Editing a minibinder against a nucleotidyl transferase domain

The surface that this binder covered, on a polymerase nucleotidyl transferase domain-containing protein, consisted mostly of loops. Nonpolar side chains and exposed backbone lay alongside several aspartates, and the first two helices of the 81-residue binder rested across them.

Target sequence: MPVRLLSSAVLKWPDARTVDQAVRHWAEGVRRKRPELLRIGYFGSYACGNWGVGSDVDLLIIVESSRQPFERRGSEWDVAELPVPADVMVYTREEWNSLRARGRFYQTIMQEAVWVYVKEAKSHEASLKT

Starting binder: SQRERTLLILAQLLFQLIEAAKKSTDKEAVERDIIAIVRQFVKYGLADDLRKLIAENAGKMSPEYAAFALEQIEKIEKEAQ

Predicted structure:
């Protein structure tokens, strides 16, 4: 069974390479301005390669802490330079670690996400993760 | 604001579709792309903004595609309720 989406579109929706490059460029600017930032990645259709006309990019941002409730955090992140709409999810370190034991969402993300920024862990912690 | 940023992105893509539709002989492909863009506007709460954009750009769109887009806004809004 072919998995192919309609491809004879007249609109050239931004492809995966274009979106990947834009997210990486955006992340470079953001990480210099946001000391709380720990990780940036994207998942969903652009990470899996099944994007099409109408696709947005699903951004995942992990921060040390936030003063905002979960549902309000995404609007604090300026994504206007991205070439497609973005769904922005922002977790604190504690919240993200708490999802590890519970969710198909966490498992899906860890399997498919493209991580464009990961703050370097202290060397002692990194050596324990083998 | 997030709303204004999303509107800017989607408006740019809409204008690209309007120009591409002028060159296309494949009506079904244009209509599928219209549906996809309308779904994005509705998803982000921008249906009324899209109606305004269609009205403001009526001279640049074929009347058939403009009417189709307006029909799709209503249809997709109802699906979301």
């Amino acid at each position: 069974m072919p998995v192919r989406l309609l491809s004879s579109a007249v609109l050239k929706w931004p492809d995966a390479r274009t979106v990947d490059q834009a997210v990486r460029h955006w992340a470079e600017g953001v990480r210099r301005k946001r000391p709380e930032l720990l990780r940036i990645g994207y998942f969903g259709s652009y990470a899996c390669g099944n994007w099409g006309v109408g696709s947005d990019v699903d951004l995942l941002i992990i921060v040390e802490s936030s003063r905002q409730p979960f549902e309000r955090r995404g609007s604090e992140w300026d994504v206007a330079e991205l070439p497609v709409p973005a769904d922005v999810m922002v977790y604190t370190r504690e919240e993200w670690n708490s999802l590890r034991a519970r969710g198909r969402f966490y498992q899906t993300i860890m399997q498919e996400a493209v991580w464009v920024y990961v703050k370097e862990a202290k060397s002692h912690e990194a050596s324990l993760k083998t | 604001s997030q709303r204004e940023r999303t509107l800017l992105i989607l408006a740019q893509l809409l204008f690209q579709l309007i120009e591409a539709a002028k060159k296309s002989t494949d009506k079904e492909a244009v209509e599928r792309d219209i549906i996809a863009i309308v779904r994005q506007f509705v998803k982000y709460g921008l249906a009324d903004d899209l109606r305004k954009l269609i009205a403001e750009n009526a001279g640049k769109m074929s009347p058939e595609y403009a009417a189709f887009a307006l029909e799709q806004i209503e249809k997709i809004e109802k699906e979301a309720q």

All the complexes described here were modeled, and every binding outcome is a prediction rather than a measurement. Each variant was built from and compared with the template, meaning the best design up to that point.

For D33N, the predicted binding outlook was negative. The binder's D33, on helix 2, had hydrogen-bonded to the backbone of target V10 and L11 while resting against A9 and V53. With asparagine, no reliable pose emerged. A carboxylate is well suited to accepting hydrogen bonds from backbone NH groups, and the neutral amide was probably a poorer partner.

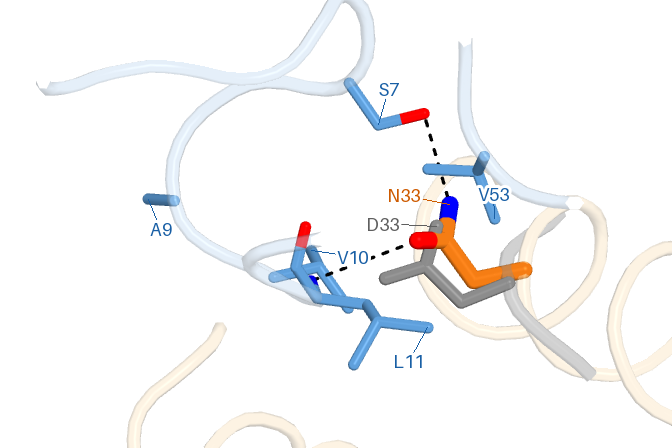
D33N near target A9, V10, L11 and V53, with the old side chain in gray, the new one in orange and target residues in blue. The close-ups each come from a single predicted structure, whose polar contacts are dashed; the text follows the consensus of the predictions, so the two can differ.

Where R5N, I9L and A36G were made together, predicted affinity slipped. On helix 1, R5 had formed a salt bridge with target D78 and touched A80, while I9 lay against V84 and P85. On helix 2, A36 had covered target V53. The variant could not be placed with confidence. Glycine removes that cover and tends to loosen a helix, but the three edits could not be judged separately.

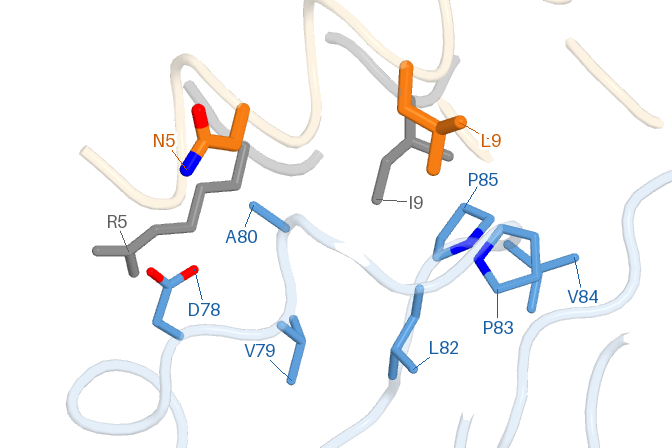
R5N and I9L beside target D78, A80 and P83 to P85.

Given Q2W, L17E and Q40L, the model expected diminished binding. The binder's Q2 had only grazed the target around S75 and W77, L17 had leaned on L11, and Q40 had hydrogen-bonded to the backbone of G54. The pose became uncertain. A charge beside a target leucine and the loss of a polar partner for the backbone were both plausible costs.

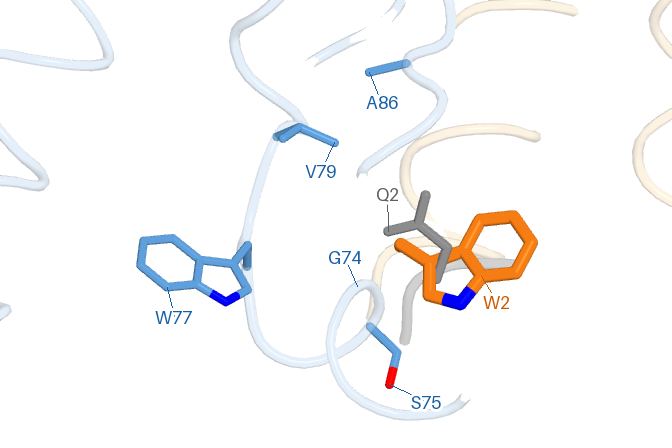
Q2W near target S75, W77 and V79, with the variant laid onto the template's pose.

Q2D alone also had a negative outlook for predicted binding, and gave no dependable complex. The glutamine's light contacts explained little, although a new negative charge near target E76 may have been unwelcome.

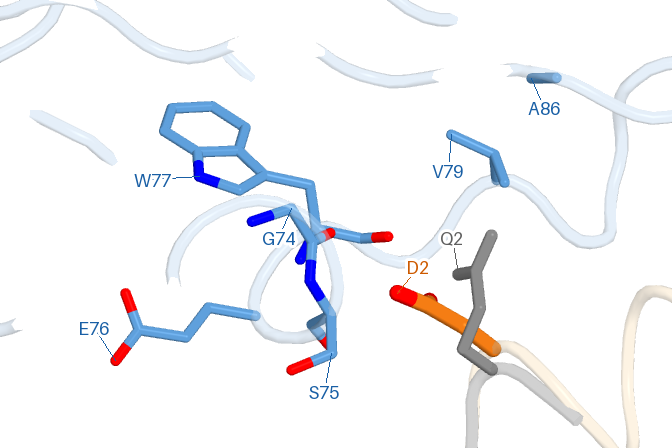
Q2D near target S75, E76 and W77, with the variant superimposed on the template's pose.

With A36F, modeled affinity fell. The binder's alanine had fitted against target V53, whereas phenylalanine left the model without a settled arrangement. Helix 2 probably passed too close to this target loop to leave room for a ring.

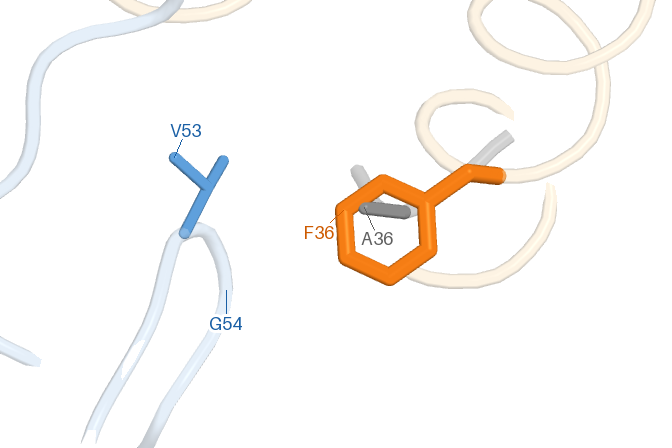
A36F beside target V53 and G54.

Given L10S, Q16F and A36L, weaker binding was expected. The binder's L10 had rested on target P85, Q16 had brushed L11 and K12, and A36 had met V53. No trustworthy pose remained. Leucine may have crowded V53, but serine also gave up a nonpolar contact, so no single edit could be blamed.

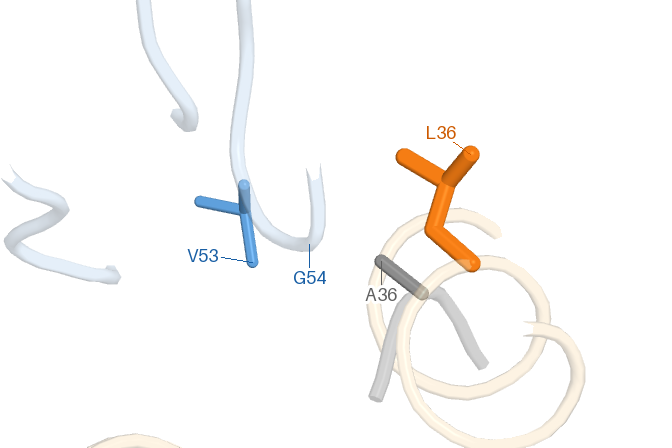
A36L beside target V53 and G54.

For F15L with Y44R, the predicted outlook was positive. Binder position 15 had no steady target contact before or after. On helix 2, Y44 had hydrogen-bonded to target D56 and D87. Arginine formed salt bridges with both, stayed against P85 and added a hydrogen bond to the backbone of A86. The binder's Q40 also gained a hydrogen bond to D56, while I9 lost touch with V84. A positive charge facing the aspartates was the likeliest source of the gain, though it was not tested alone. This variant became the template.

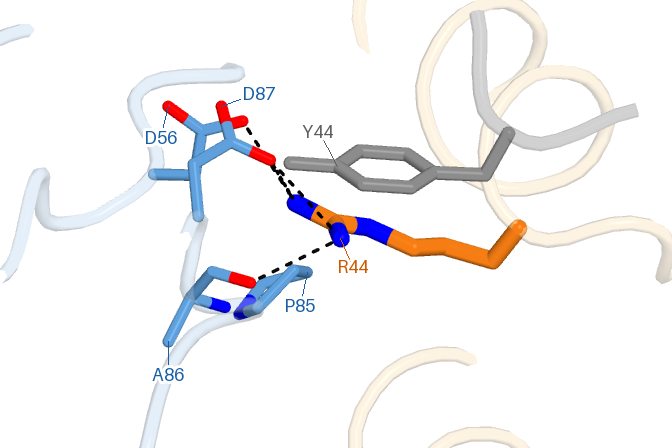
Y44R with target D56, P85, A86 and D87.

When R5L was made, predicted affinity dropped sharply. In this template the binder's R5 lay against target A80, without its earlier salt bridge. Leucine could in principle have made a similar contact, yet the pose became unreliable. The contacts did not explain so large a loss.

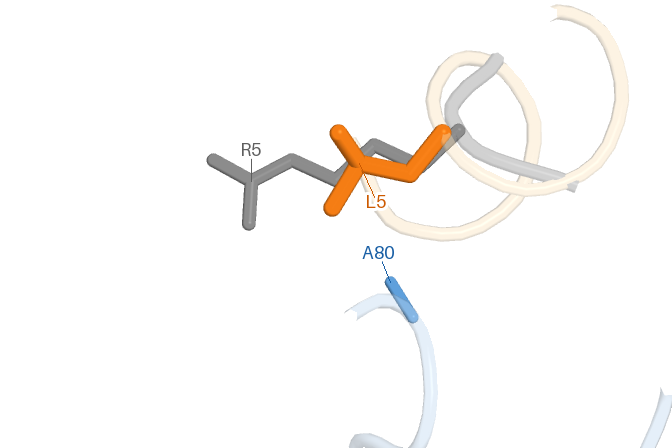
R5L near target A80, with the variant laid onto the template's pose.

Given S24I, the model expected greatly diminished binding and found no convincing complex. S24, in the loop between the binder's first two helices, had only skimmed target V10. A bulky, branched side chain may have disturbed that turn, since there was little direct contact to lose.

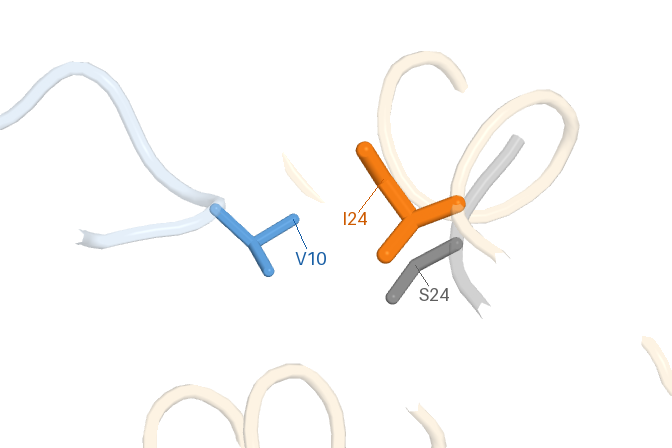
S24I near target V10.

For L13Y, the predicted binding outlook was strongly positive. The leucine, on helix 1, had touched target W13. Tyrosine spread across L11, W13 and P14 and hydrogen-bonded to the backbone of P83. Its ring apparently filled the nonpolar site more fully, with the hydroxyl reaching a second target loop. Elsewhere, the binder's Q2 gained hydrogen bonds to the backbone of S75 and W77, and D33 settled against L11. L13Y was carried into the template.

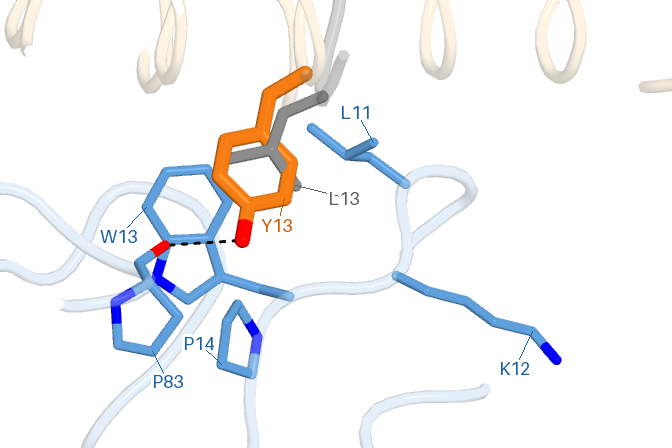
L13Y among target L11, K12, W13, P14 and P83.

Where A11S was made, modeled affinity was roughly preserved. Neither side chain at this helix 1 position engaged the target steadily. The binder's Q2 lost its hydrogen bond to target S75 and R44 lost contact with P85, at no evident cost. The template kept alanine.

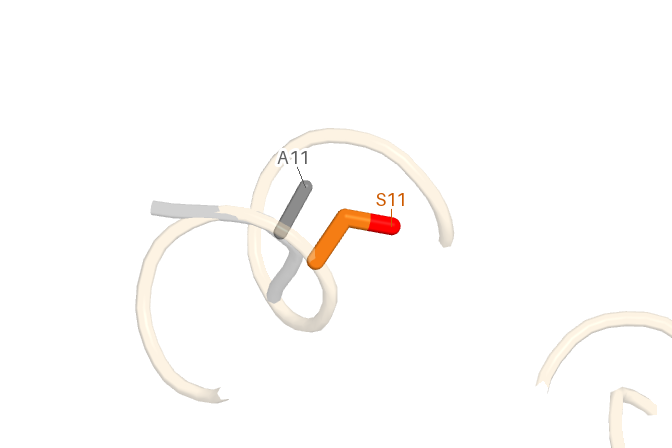
A11S, with no target residue close enough to be drawn.

Given Q2T, the model expected essentially unaltered binding. The binder's glutamine had hydrogen-bonded to the backbone of target S75 and W77, while the shorter threonine merely brushed W77, D78 and V79. Those bonds at the tip of helix 1 therefore seemed dispensable. The template was unchanged.

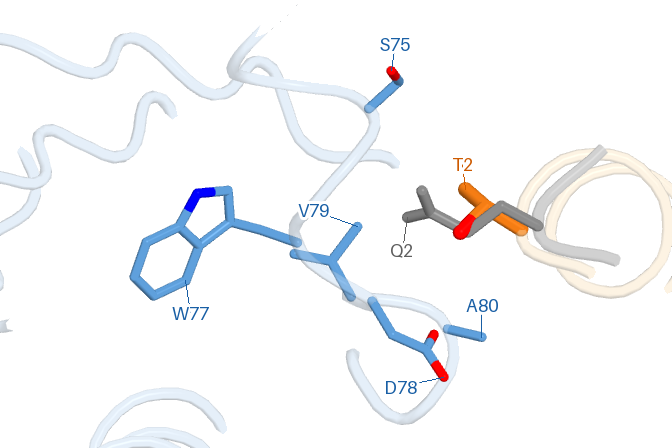
Q2T near target S75, W77, D78 and V79.

For D33E with A36G, the predicted outlook was strongly negative. The binder's D33 had nestled among target A9, V10, L11 and V53, bonding to the backbone, and A36 had covered V53. The variant had no secure pose. Glutamate keeps the charge but carries it one carbon farther out, perhaps too far for this site, and glycine may have added to the loss.

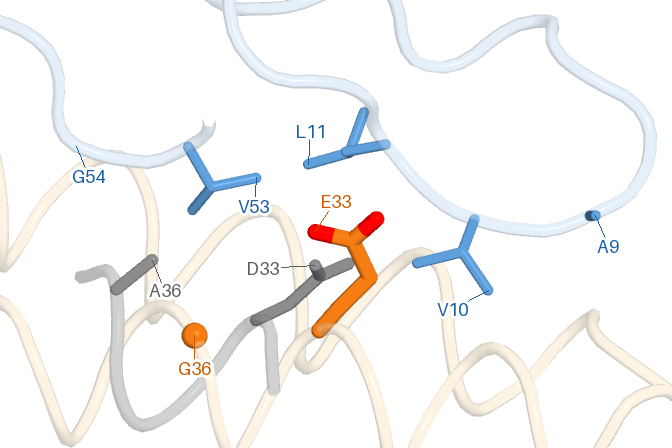
D33E and A36G beside target A9 to L11, V53 and G54.

With I9L and D33E, predicted affinity fell steeply, and the binder again could not be placed reliably. Its I9 had been only loosely touching target A80, L82 and P83, whereas D33 had been bonded to the backbone of V10 and L11. The recurrence of D33E made the longer acid the main suspect, without isolating it.

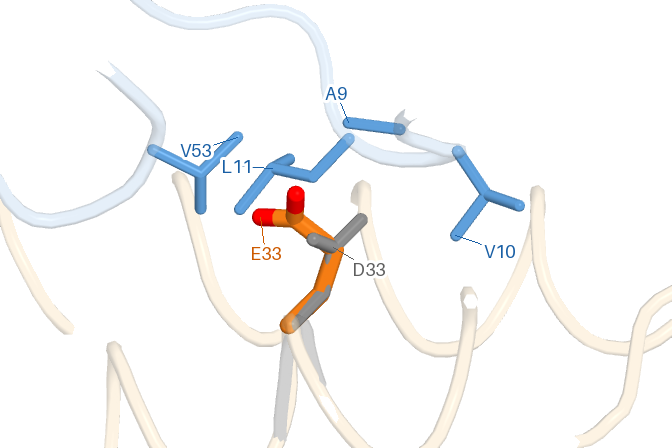
D33E near target A9, V10, L11 and V53, with the variant superimposed on the template's pose.

Given R5F, binding was expected to stay about the same. Phenylalanine lay against target A80 as the binder's arginine had. A positive charge thus seemed unnecessary here, though it remained unclear why leucine had fared so differently on the previous template. The edit was not kept.

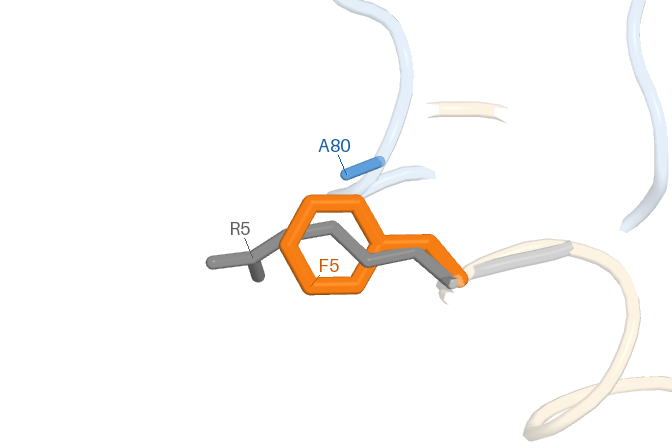
R5F beside target A80.

For R5N, I9L and K60E together, the predicted outlook was positive. The binder's N5 kept the contact with target A80. Where I9 had grazed the target, L9 sat firmly against P83, V84 and P85, although R44 lost its contact with P85. Position 60, on helix 3, had no steady target contact in either form. Leucine's different branching may have suited the proline-rich stretch, but the credit belonged to the set, which entered the template. R5N and I9L had earlier accompanied a predicted loss, so either A36G or the older template may have made the difference.

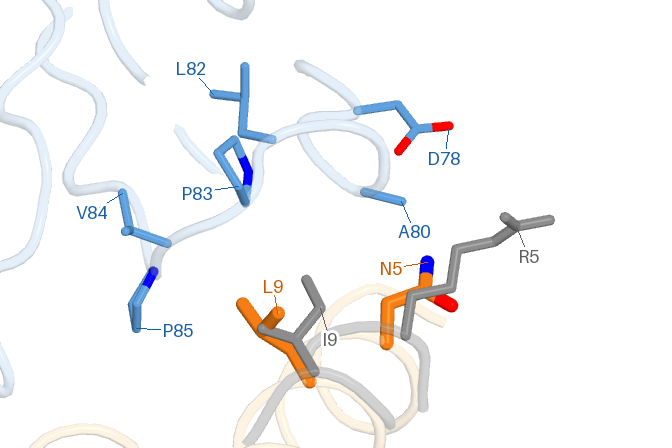
R5N and I9L beside target A80, L82 and P83 to P85.

Where Y13E, S24P and R44W were combined, modeled affinity plunged and no credible pose survived. The binder's Y13 had covered target L11, W13 and P14, S24 had skimmed V10, and R44 had paired with D56 and D87. The edits put an acid in a nonpolar site, constrained a loop and removed a charge facing the aspartates, and any of these could have hurt.

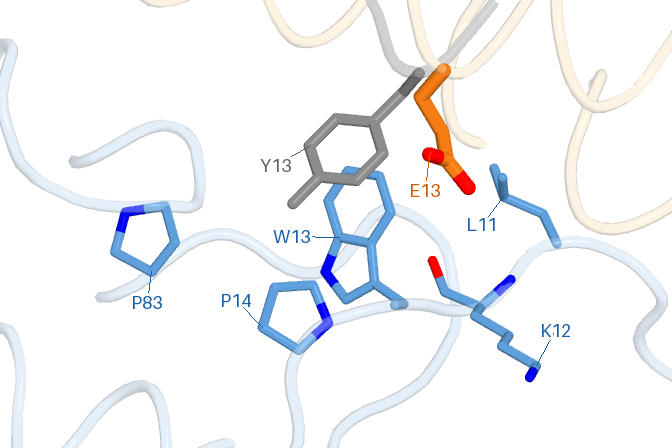
Y13E near target L11, W13, P14 and P83, with the variant laid onto the template's pose.

Given R32V, the model expected little change in binding. The arginine, on helix 2, had hydrogen-bonded to the backbone of target S8, while valine made no lasting contact. That bond at the interface's edge was apparently worth little. The template retained arginine.

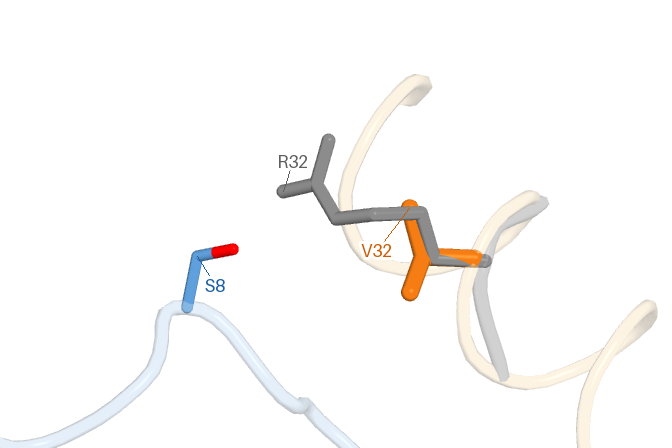
R32V near target S8.

For L9N with I37V, the predicted outlook was strongly negative. The binder's L9 had lain along target P83 to P85, but asparagine only brushed A80 and L82. On helix 2, I37 had met target L11 and W13, while valine hardly reached L11. The binder's Q2 also traded a backbone hydrogen bond with W77 for one with V79. Both edits thinned the nonpolar contact, which probably accounted for the loss, and neither was kept.

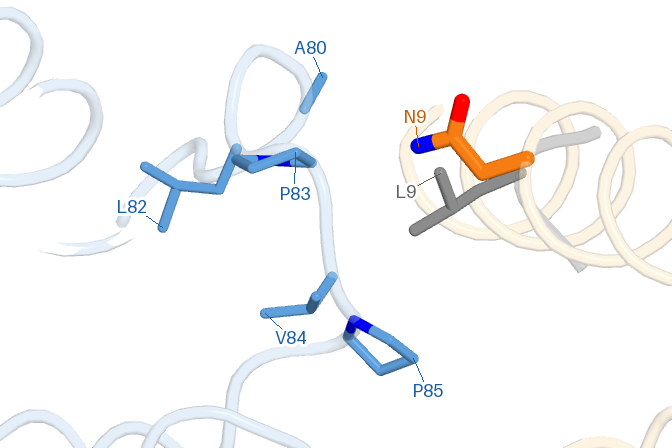
L9N near target A80, L82 and P83 to P85.

The best design overall carried R5N, I9L, L13Y, F15L, Y44R and K60E. It had a confidently modeled interface and was predicted to bind far better than the starting design.

Final binder: SQRENTLLLLAQYLLQLIEAAKKSTDKEAVERDIIAIVRQFVKRGLADDLRKLIAENAGEMSPEYAAFALEQIEKIEKEAQ

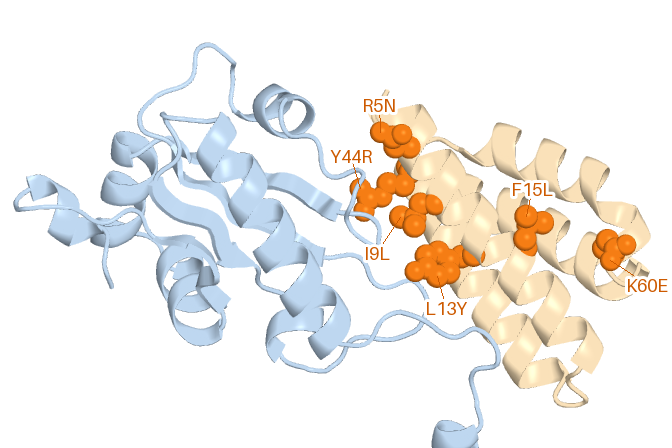
The final complex, with the target in pale blue, the binder in pale orange and side chains that differ from the start as orange spheres.

The predictions favored a nonpolar center with well-matched polar groups around it. The clearest single gain came from tyrosine at binder position 13, covering target L11, W13 and P14 and bonding to the backbone of P83. Around it, the best design placed L9 against target P83 to P85, and L17 and I37 against L11. On helix 2, the predictions favored aspartate at 33 for the backbone of target V10 and L11, and a small alanine at 36 against V53. They also favored positive charge opposite target D56 and D87, supplied by K43 and R44, with Q40 hydrogen-bonding nearby.

The edits to avoid, by these predictions, were asparagine at binder position 33, a large ring at 36, aspartate at 2, leucine at 5 and isoleucine at 24. Glutamate at 33, glycine at 36 and polar or shortened replacements in the nonpolar center were also disfavored, though only in combinations. The hydrogen bonds from binder positions 2 and 32 could be given up with little predicted cost.